Recognition of an archaeal DUF488 domain by a two-helix minibinder

The site on this archaeal DUF488 domain-containing protein posed a problem of mixed chemistry. A helix and its neighboring loops displayed aromatic and aliphatic groups among charges of both signs, so a partner had to cover greasy surface while accommodating polar groups that would otherwise face water. All structures and binding outcomes here were computed, and none was measured experimentally.

Target sequence: MQTSNFARSGSHPRAVAISRTRPRGWTGRIYEPLAPPWRLLAEALSGEIDEEEYIRRYRAEVLSKLDPAAVYADLGEDAVLLCWENSGAFCHRRLVAEWFEEALGILVLEVDVVGSADPKQTRLLGFLFQPPKEVK

Starting binder, 67 residues: NNEIRRLERILDMYDSMLEKLIDQFYDARQKGDEKRMEKIRRKMRKVNKKVRKTSRKLNKAKRRAAQ

Predicted structure:
């Protein structure tokens, strides 16, 4: 099982959307139980709540009510879980990946990290979360 | 119950508005259009306020109907 975004993996045969919305004309599989509730998503995108509050509420409102073994079986071991955000940006797909690892011992990696980025480079991304350097 | 149905229809309208605003927000972010993102955030805050107000009214109406 992997995580990705629509831009990179939207055509993948095992793609499963876990976002509340999808690109226009997207016809892949949708798994609504993992999608953020409308109210939570709208409050997060509007800036009314911060990342820490979003994480707390997503865990409380979504993950705590689900059985991770049952959800994993529903999705299938080859699923590629999609939402909108680019690699390195915060997204609930990262919370789902952590949840599966914690509960089931299953490593769920981001496609960008596995297919396009070195694990060493992933550690350097934490180093690069600083604002872009002023270059001009 | 007419009040409950009316409030639910209003919330459905707000849900449709939020869906459109969220789609527009993701489009603006893809293009790096920060001014448009902020305009959409302001619109989302206005709708979120109305959703909270209408949701409180709906919950109150449901509690009264259950008595």
């Amino acid at each position: 099982m992997q995580t990705s975004n629509f831009a990179r993996s939207g055509s993948h045969p095992r793609a499963v959307a876990i976002s509340r919305t999808r690109p226009r004309g997207w016809t892949g599989r949708i798994y609504e139980p993992l999608a953020p509730p409308w109210r939570l998503l709208a409050e997060a995108l509007s800036g009314e709540i911060d990342e820490e509050e979003y994480i707390r509420r997503y865990r409380a409102e979504v993950l705590s009510k689900l059985d991770p073994a049952a959800v994993y079986a529903d999705l299938g071991e080859d699923a590629v879980l999609l939402c909108w955000e680019n690699s390195g940006a915060f997204c609930h797909r990262r919370l789902v990946a952590e949840w599966f690892e914690e509960a089931l011992g299953i490593l769920v990696l981001e496609v960008d990290v596995v297919g396009s980025a070195d694990p060493k480079q992933t550690r350097l991304l934490g180093f690069l979360f600083q604002p872009p350097k002023e270059v001009k | 119950n007419n009040e409950i149905r009316r409030l639910e229809r209003i919330l459905d309208m707000y849900d449709s508005m939020l869906e459109k605003l969220i789609d527009q927000f993701y489009d603006a972010r893809q293009k790096g259009d920060e001014k448009r993102m902020e305009k959409i955030r302001r619109k989302m805050r206005k709708v979120n306020k109305k959703v909270r107000k209408t949701s409180r009214k709906l919950n109150k109406a449901k509690r009264r109907a259950a008595q």

Each round made replacements in the current lead, initially this starting binder, and was judged against it.

Round 1. D15R and L18A altered the binder's first helix, where Asp15 had no stable contact and Leu18 rested on target Ala42. The variant was predicted to far outperform the starting binder and became the current lead. Both new side chains packed on target Trp38, although Arg15 lay near the like charge of target Arg20. Binder Val51 also reached Trp38, and binder Asn48 gained a hydrogen bond to target Ser46. The smaller alanine may have let the helices settle differently, but neither replacement was tested alone.

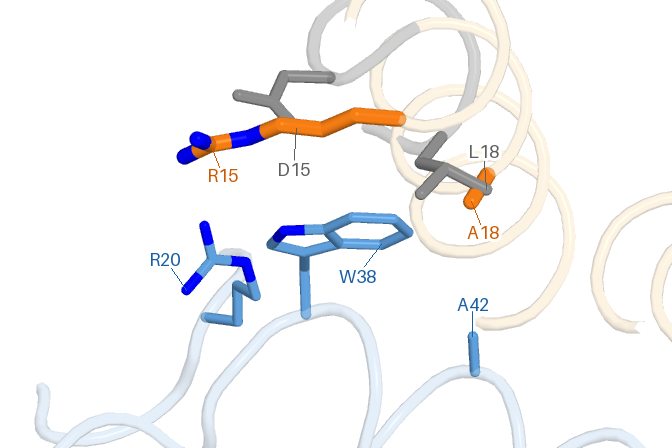
D15R and L18A with target Arg20, Trp38 and Ala42; old side chains are gray, new ones orange and target residues blue. Here and below, any dashes link polar atoms that lie close in one sampled model; only those that persist from model to model count as bonds in the text.

Round 2. D27I removed a salt bridge to the binder's own Arg24, and M44K replaced a second-helix methionine lying on target Ala42 and Ser46. The pair was expected to weaken binding greatly. No reliable pose emerged; burying a lysine charge or losing the internal bridge could have been responsible.

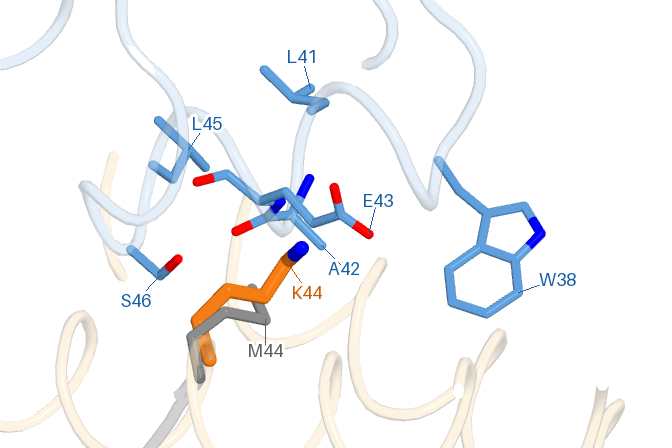
M44K, overlaid on the earlier pose, with target Ala42, Leu45 and Ser46.

Round 3. R15D withdrew the arginine from target Trp38, while R29Q replaced one grazing target Trp84, Glu85 and Asn86. With both applied, predicted binding went down. Asp15 formed a salt bridge with target Arg39, and Gln29 found no steady partner. The new charge pair apparently did not repay the losses.

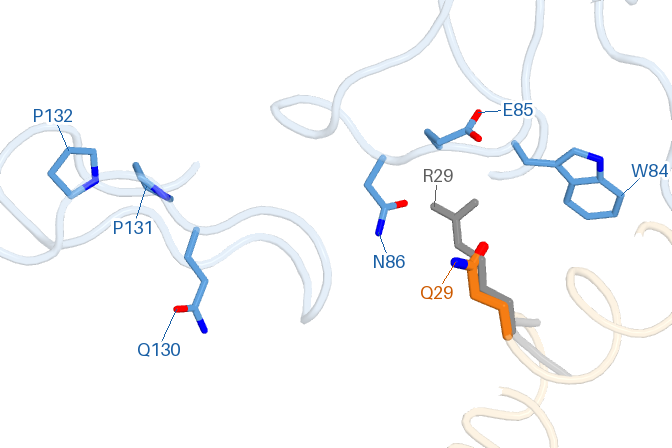
R29Q with target Trp84, Glu85 and Asn86.

Round 4. R15D again removed the arginine on target Trp38, now with K35R at a position lacking stable target contact. In the model, this variant underperformed the current lead. Asp15 bridged to target Arg39 and both packed on and hydrogen-bonded to Trp38, but binder Ser55 lost its hydrogen bond to Arg39. Since Arg35 remained unengaged, position 15 was the likelier cause.

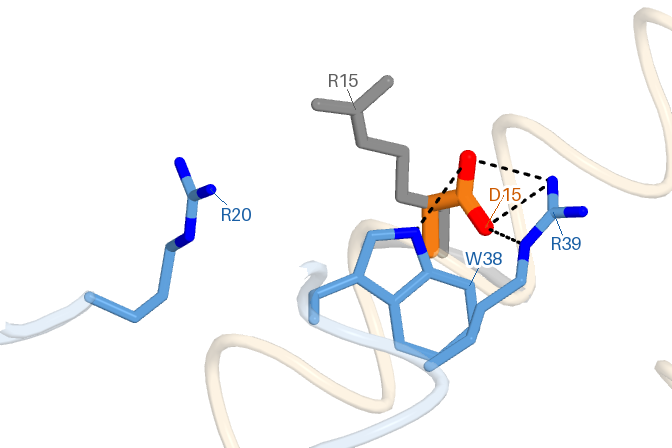
R15D with target Arg20, Trp38 and Arg39.

Round 5. R15D, at the Trp38 contact, joined D23K and Q30M, whose original residues only brushed target Thr21 and Trp84, respectively. The set was expected to weaken binding. Lys23 and Met30 packed on those neighbors and Asp15 paired with target Arg39, but binder Ala18 and Val51 left Trp38. Coverage of that ring may have mattered more than the gains.

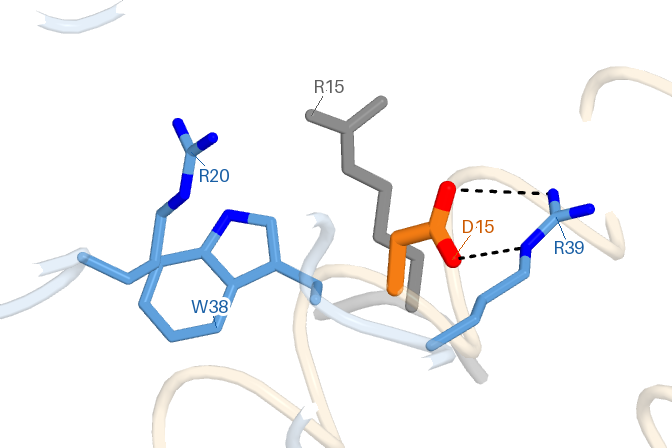
R15D beside target Arg20, Trp38 and Arg39.

Round 6. R15L and M44L put leucines in place of the arginine on target Trp38 and the methionine on target Ala42 and Ser46. Once they were introduced, computed binding fell sharply. Leu15 made no lasting contact, Leu44 kept only Ala42, and binder Ala18 and Val51 lost Trp38. Branched leucine perhaps fitted less readily than the flexible chains it replaced.

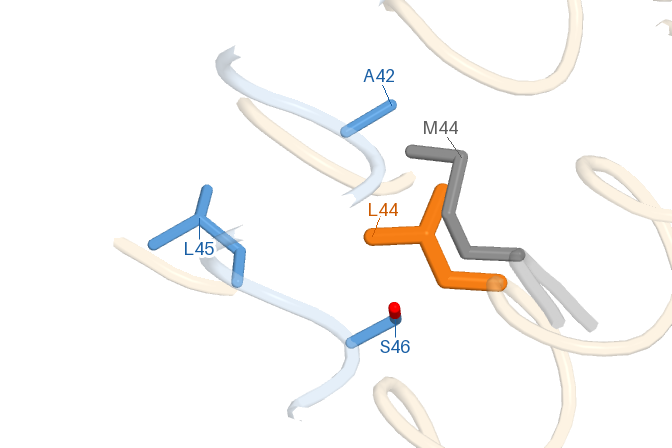
M44L with target Ala42, Leu45 and Ser46.

Round 7. Y26W enlarged a ring packed on target Leu45 and Trp84, and R29I replaced the arginine skimming the Trp84 loop. The variant was predicted to perform like the current lead, which was retained. Trp26 exchanged Leu45 for target Glu85 and Leu125, while Ile29 met target Gln121 and Leu124. The added nonpolar packing brought no evident advantage.

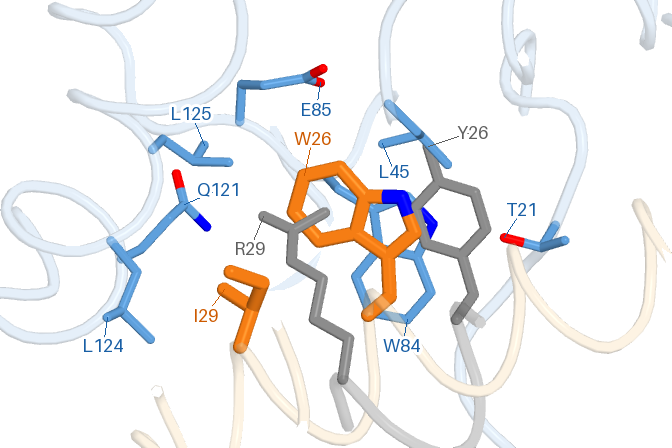
Y26W and R29I with target Leu45, Trp84, Glu85, Gln121, Leu124 and Leu125.

Round 8. I22F and Y26K replaced the isoleucine on target Leu41 and Leu45 and the tyrosine on target Leu45 and Trp84. Together they were expected to reduce binding. Phe22 kept both leucines and added target Ala42; Lys26 touched target Trp84 and Phe127 but not Leu45. Lysine may have covered this greasy patch poorly, or phenylalanine may have crowded it.

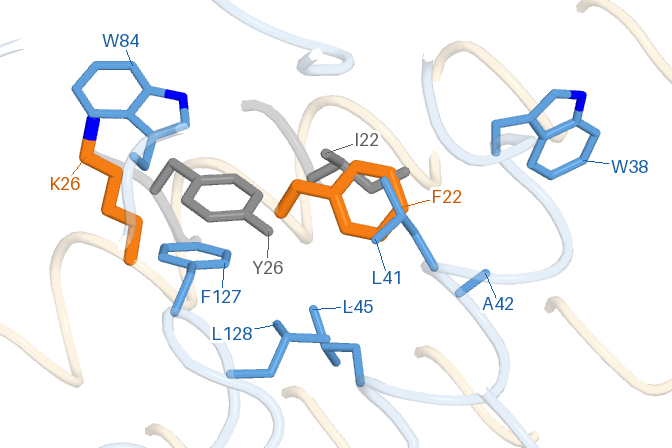
I22F and Y26K with target Leu41, Ala42, Leu45, Trp84 and Phe127.

Round 9. R15I, R29I and Q30L made the residue on target Trp38 and two at the fringe of target Trp84 aliphatic. With these in place, modelled binding dropped steeply. Ile15 packed on Trp38, Ile29 on target Leu124 and Leu125, and Leu30 on Trp84, while binder Ser55 lost its bond to target Arg39. These contacts did not explain so large a decline.

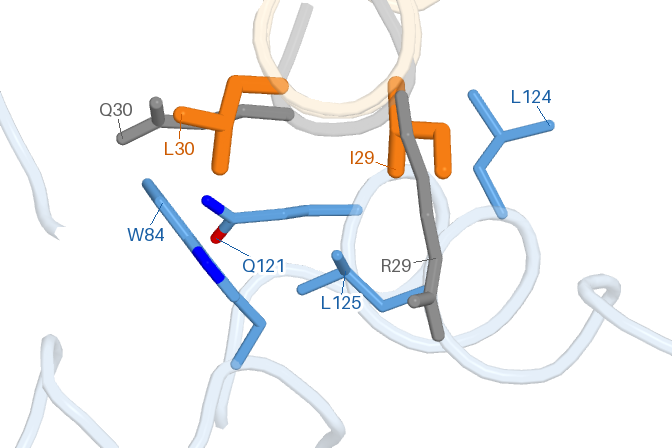
R29I and Q30L with target Trp84, Gln121, Leu124 and Leu125, the old binder overlaid on the new pose.

Round 10. R15D and A18L reverted both residues on target Trp38, and D23K changed the aspartate grazing target Thr21. The variant underperformed the current lead in the prediction. Asp15 paired with target Arg39, Leu18 lay on Arg39 and Ala42, and Lys23 met Thr21. Binder Val51 left Trp38 and Asn48 lost its bond to target Ser46, suggesting that the earlier seating had come undone.

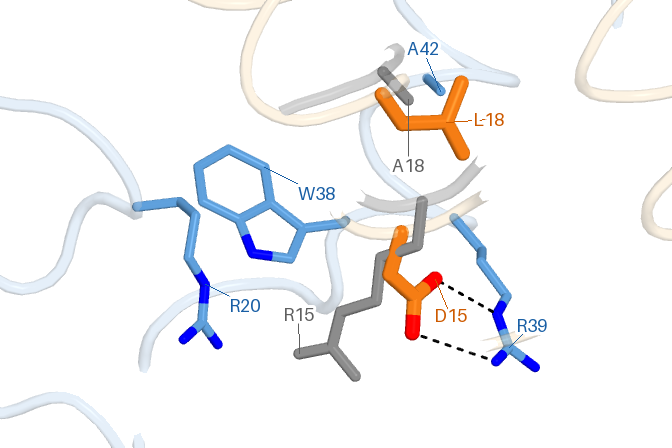
A18L and R15D with target Arg20, Trp38, Arg39 and Ala42.

Round 11. R15K exchanged the cation on target Trp38, and Q30V replaced the glutamine brushing target Trp84. They were expected to leave binding about as it was, and were not kept. Lys15 and Val30 packed on those respective tryptophans. Like arginine, lysine offers a long, positively tipped chain, which plausibly suited the aromatic ring.

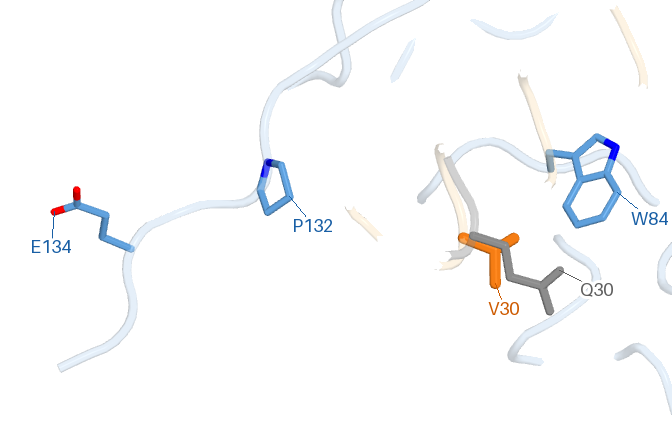
Q30V with target Trp84, Pro132 and Glu134.

Round 12. Y26K, R41K and N48Y came together. Binder Tyr26 had packed on target Leu45 and Trp84, Arg41 had hydrogen-bonded to the Leu45 backbone, and Asn48 had bonded to the target's Ala42 backbone, Ser46 and Glu48. With all three applied, predicted binding fell greatly. No credible pose remained, possibly because a bulky tyrosine could not reproduce the compact amide's hydrogen bonds.

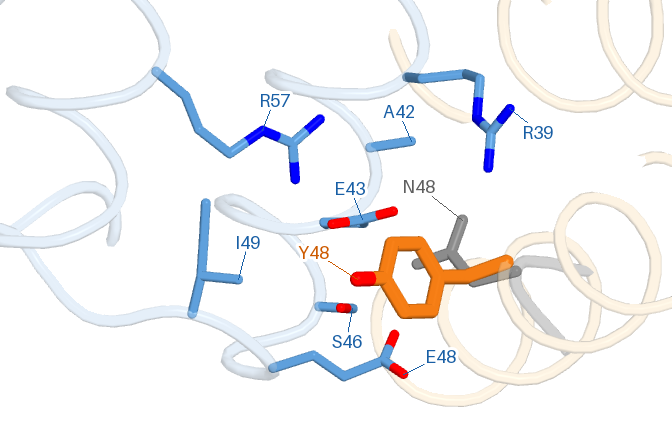
N48Y, overlaid on the earlier pose, with target Ala42, Ser46 and Glu48.

Round 13. R15D took the arginine off target Trp38, and K62L changed a second-helix residue with no steady target contact. This binder was computed to underperform the current lead. Leu62 stayed unengaged, Asp15 bridged to target Arg39, and binder Ser55 lost its bond to Arg39. Every return to aspartate had fared worse despite that bridge, implicating the loss of Arg15.

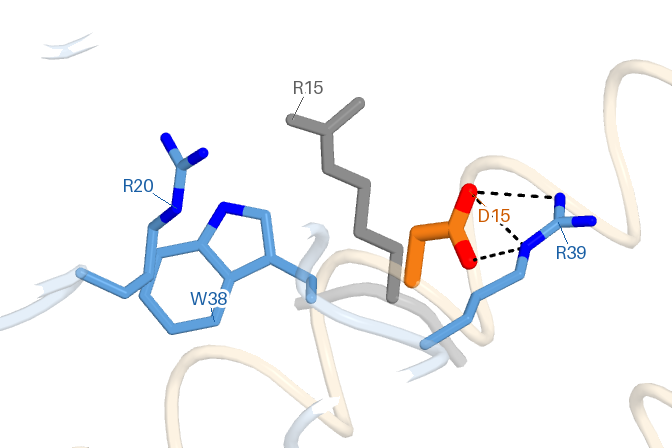
R15D near target Arg20, Trp38 and Arg39.

Round 14. S16A changed a residue without stable contact, Q30E one grazing target Trp84, and R41S the arginine that packed on target Leu45 and bonded to its backbone. The combination was expected to improve binding and became the current lead. Ser41 preserved the backbone bond and packed on target Phe129, Glu30 lay against Trp84, and Ala16 remained free. Shortening residue 41 may have made room for the Phe129 loop, though its contribution was not isolated.

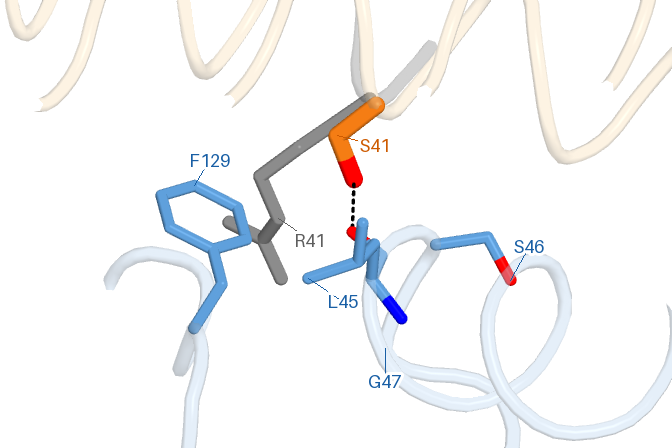
R41S with target Leu45, Ser46, Gly47 and Phe129.

Round 15. F25L, R29E and N48Y replaced the phenylalanine on target Leu45 and Phe129, the arginine on target Glu85, and the asparagine bonded to target Ala42, Ser46 and Glu48. When these were made, modelled binding plunged. The pose could no longer be assigned with confidence. Tyr48 was again suspect, but so were lost aromatic packing and an acid placed beside Glu85.

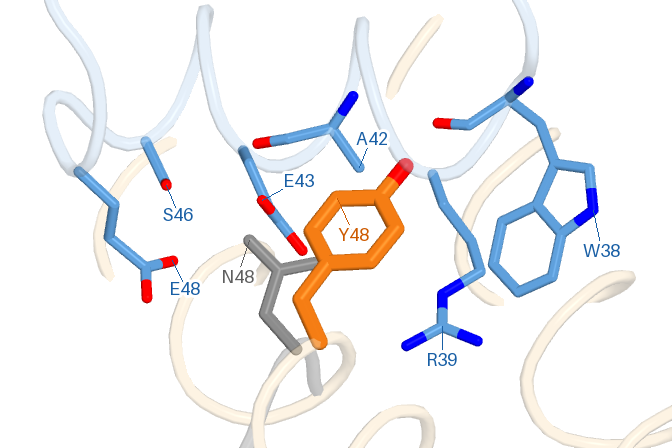
N48Y, overlaid on the earlier pose, with target Ala42, Glu43, Ser46 and Glu48.

Round 16. E19M replaced a glutamate packed on target Trp38, and N48D made the hydrogen-bonding asparagine an acid. The variant was predicted to underperform the current lead. Met19 shifted to target Arg20, while Asp48 lost the hydrogen bonds and approached the like charge of target Glu43. Aspartate lacks the amide's donor group, which probably contributed.

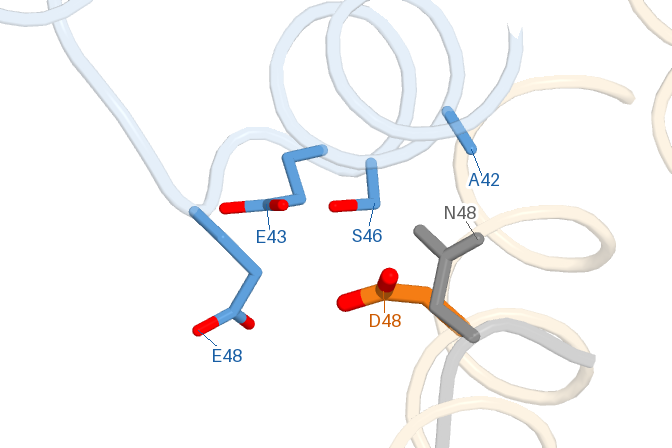
N48D with target Ala42, Glu43, Ser46 and Glu48.

The best design was that of round 14, carrying D15R, S16A, L18A, Q30E and R41S. It had a confidently modelled interface and was predicted to bind far better than the start.

Final binder: NNEIRRLERILDMYRAMAEKLIDQFYDAREKGDEKRMEKISRKMRKVNKKVRKTSRKLNKAKRRAAQ

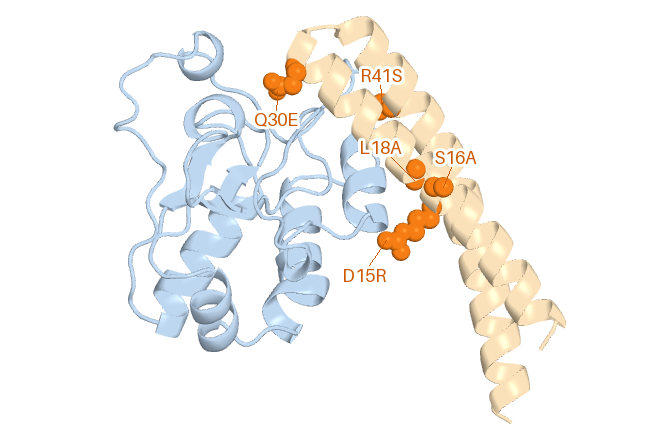
The final complex, with the target pale blue, the binder pale orange and side chains differing from the start as orange spheres.

The predictions favored covering target Trp38 with a long cation at binder position 15 and a small residue at 18, supported by binder Glu19 and Val51. Nonpolar binder residues Ile22, Phe25 and Met44 covered target Leu45, while an aromatic at 26 met target Trp84. On the polar side, the favored design had a small serine at 41 bonded to the target backbone, asparagine at 48 bonded to target Ala42, Ser46 and Glu48, and arginine at 52 paired with that glutamate. Disfavored variants carried aspartate or branched aliphatics at 15, lysine at 26, lysine or leucine at 44, or tyrosine or aspartate at 48, always alongside other replacements. Extra hydrophobic contact around positions 29 and 30 earned no predicted gain.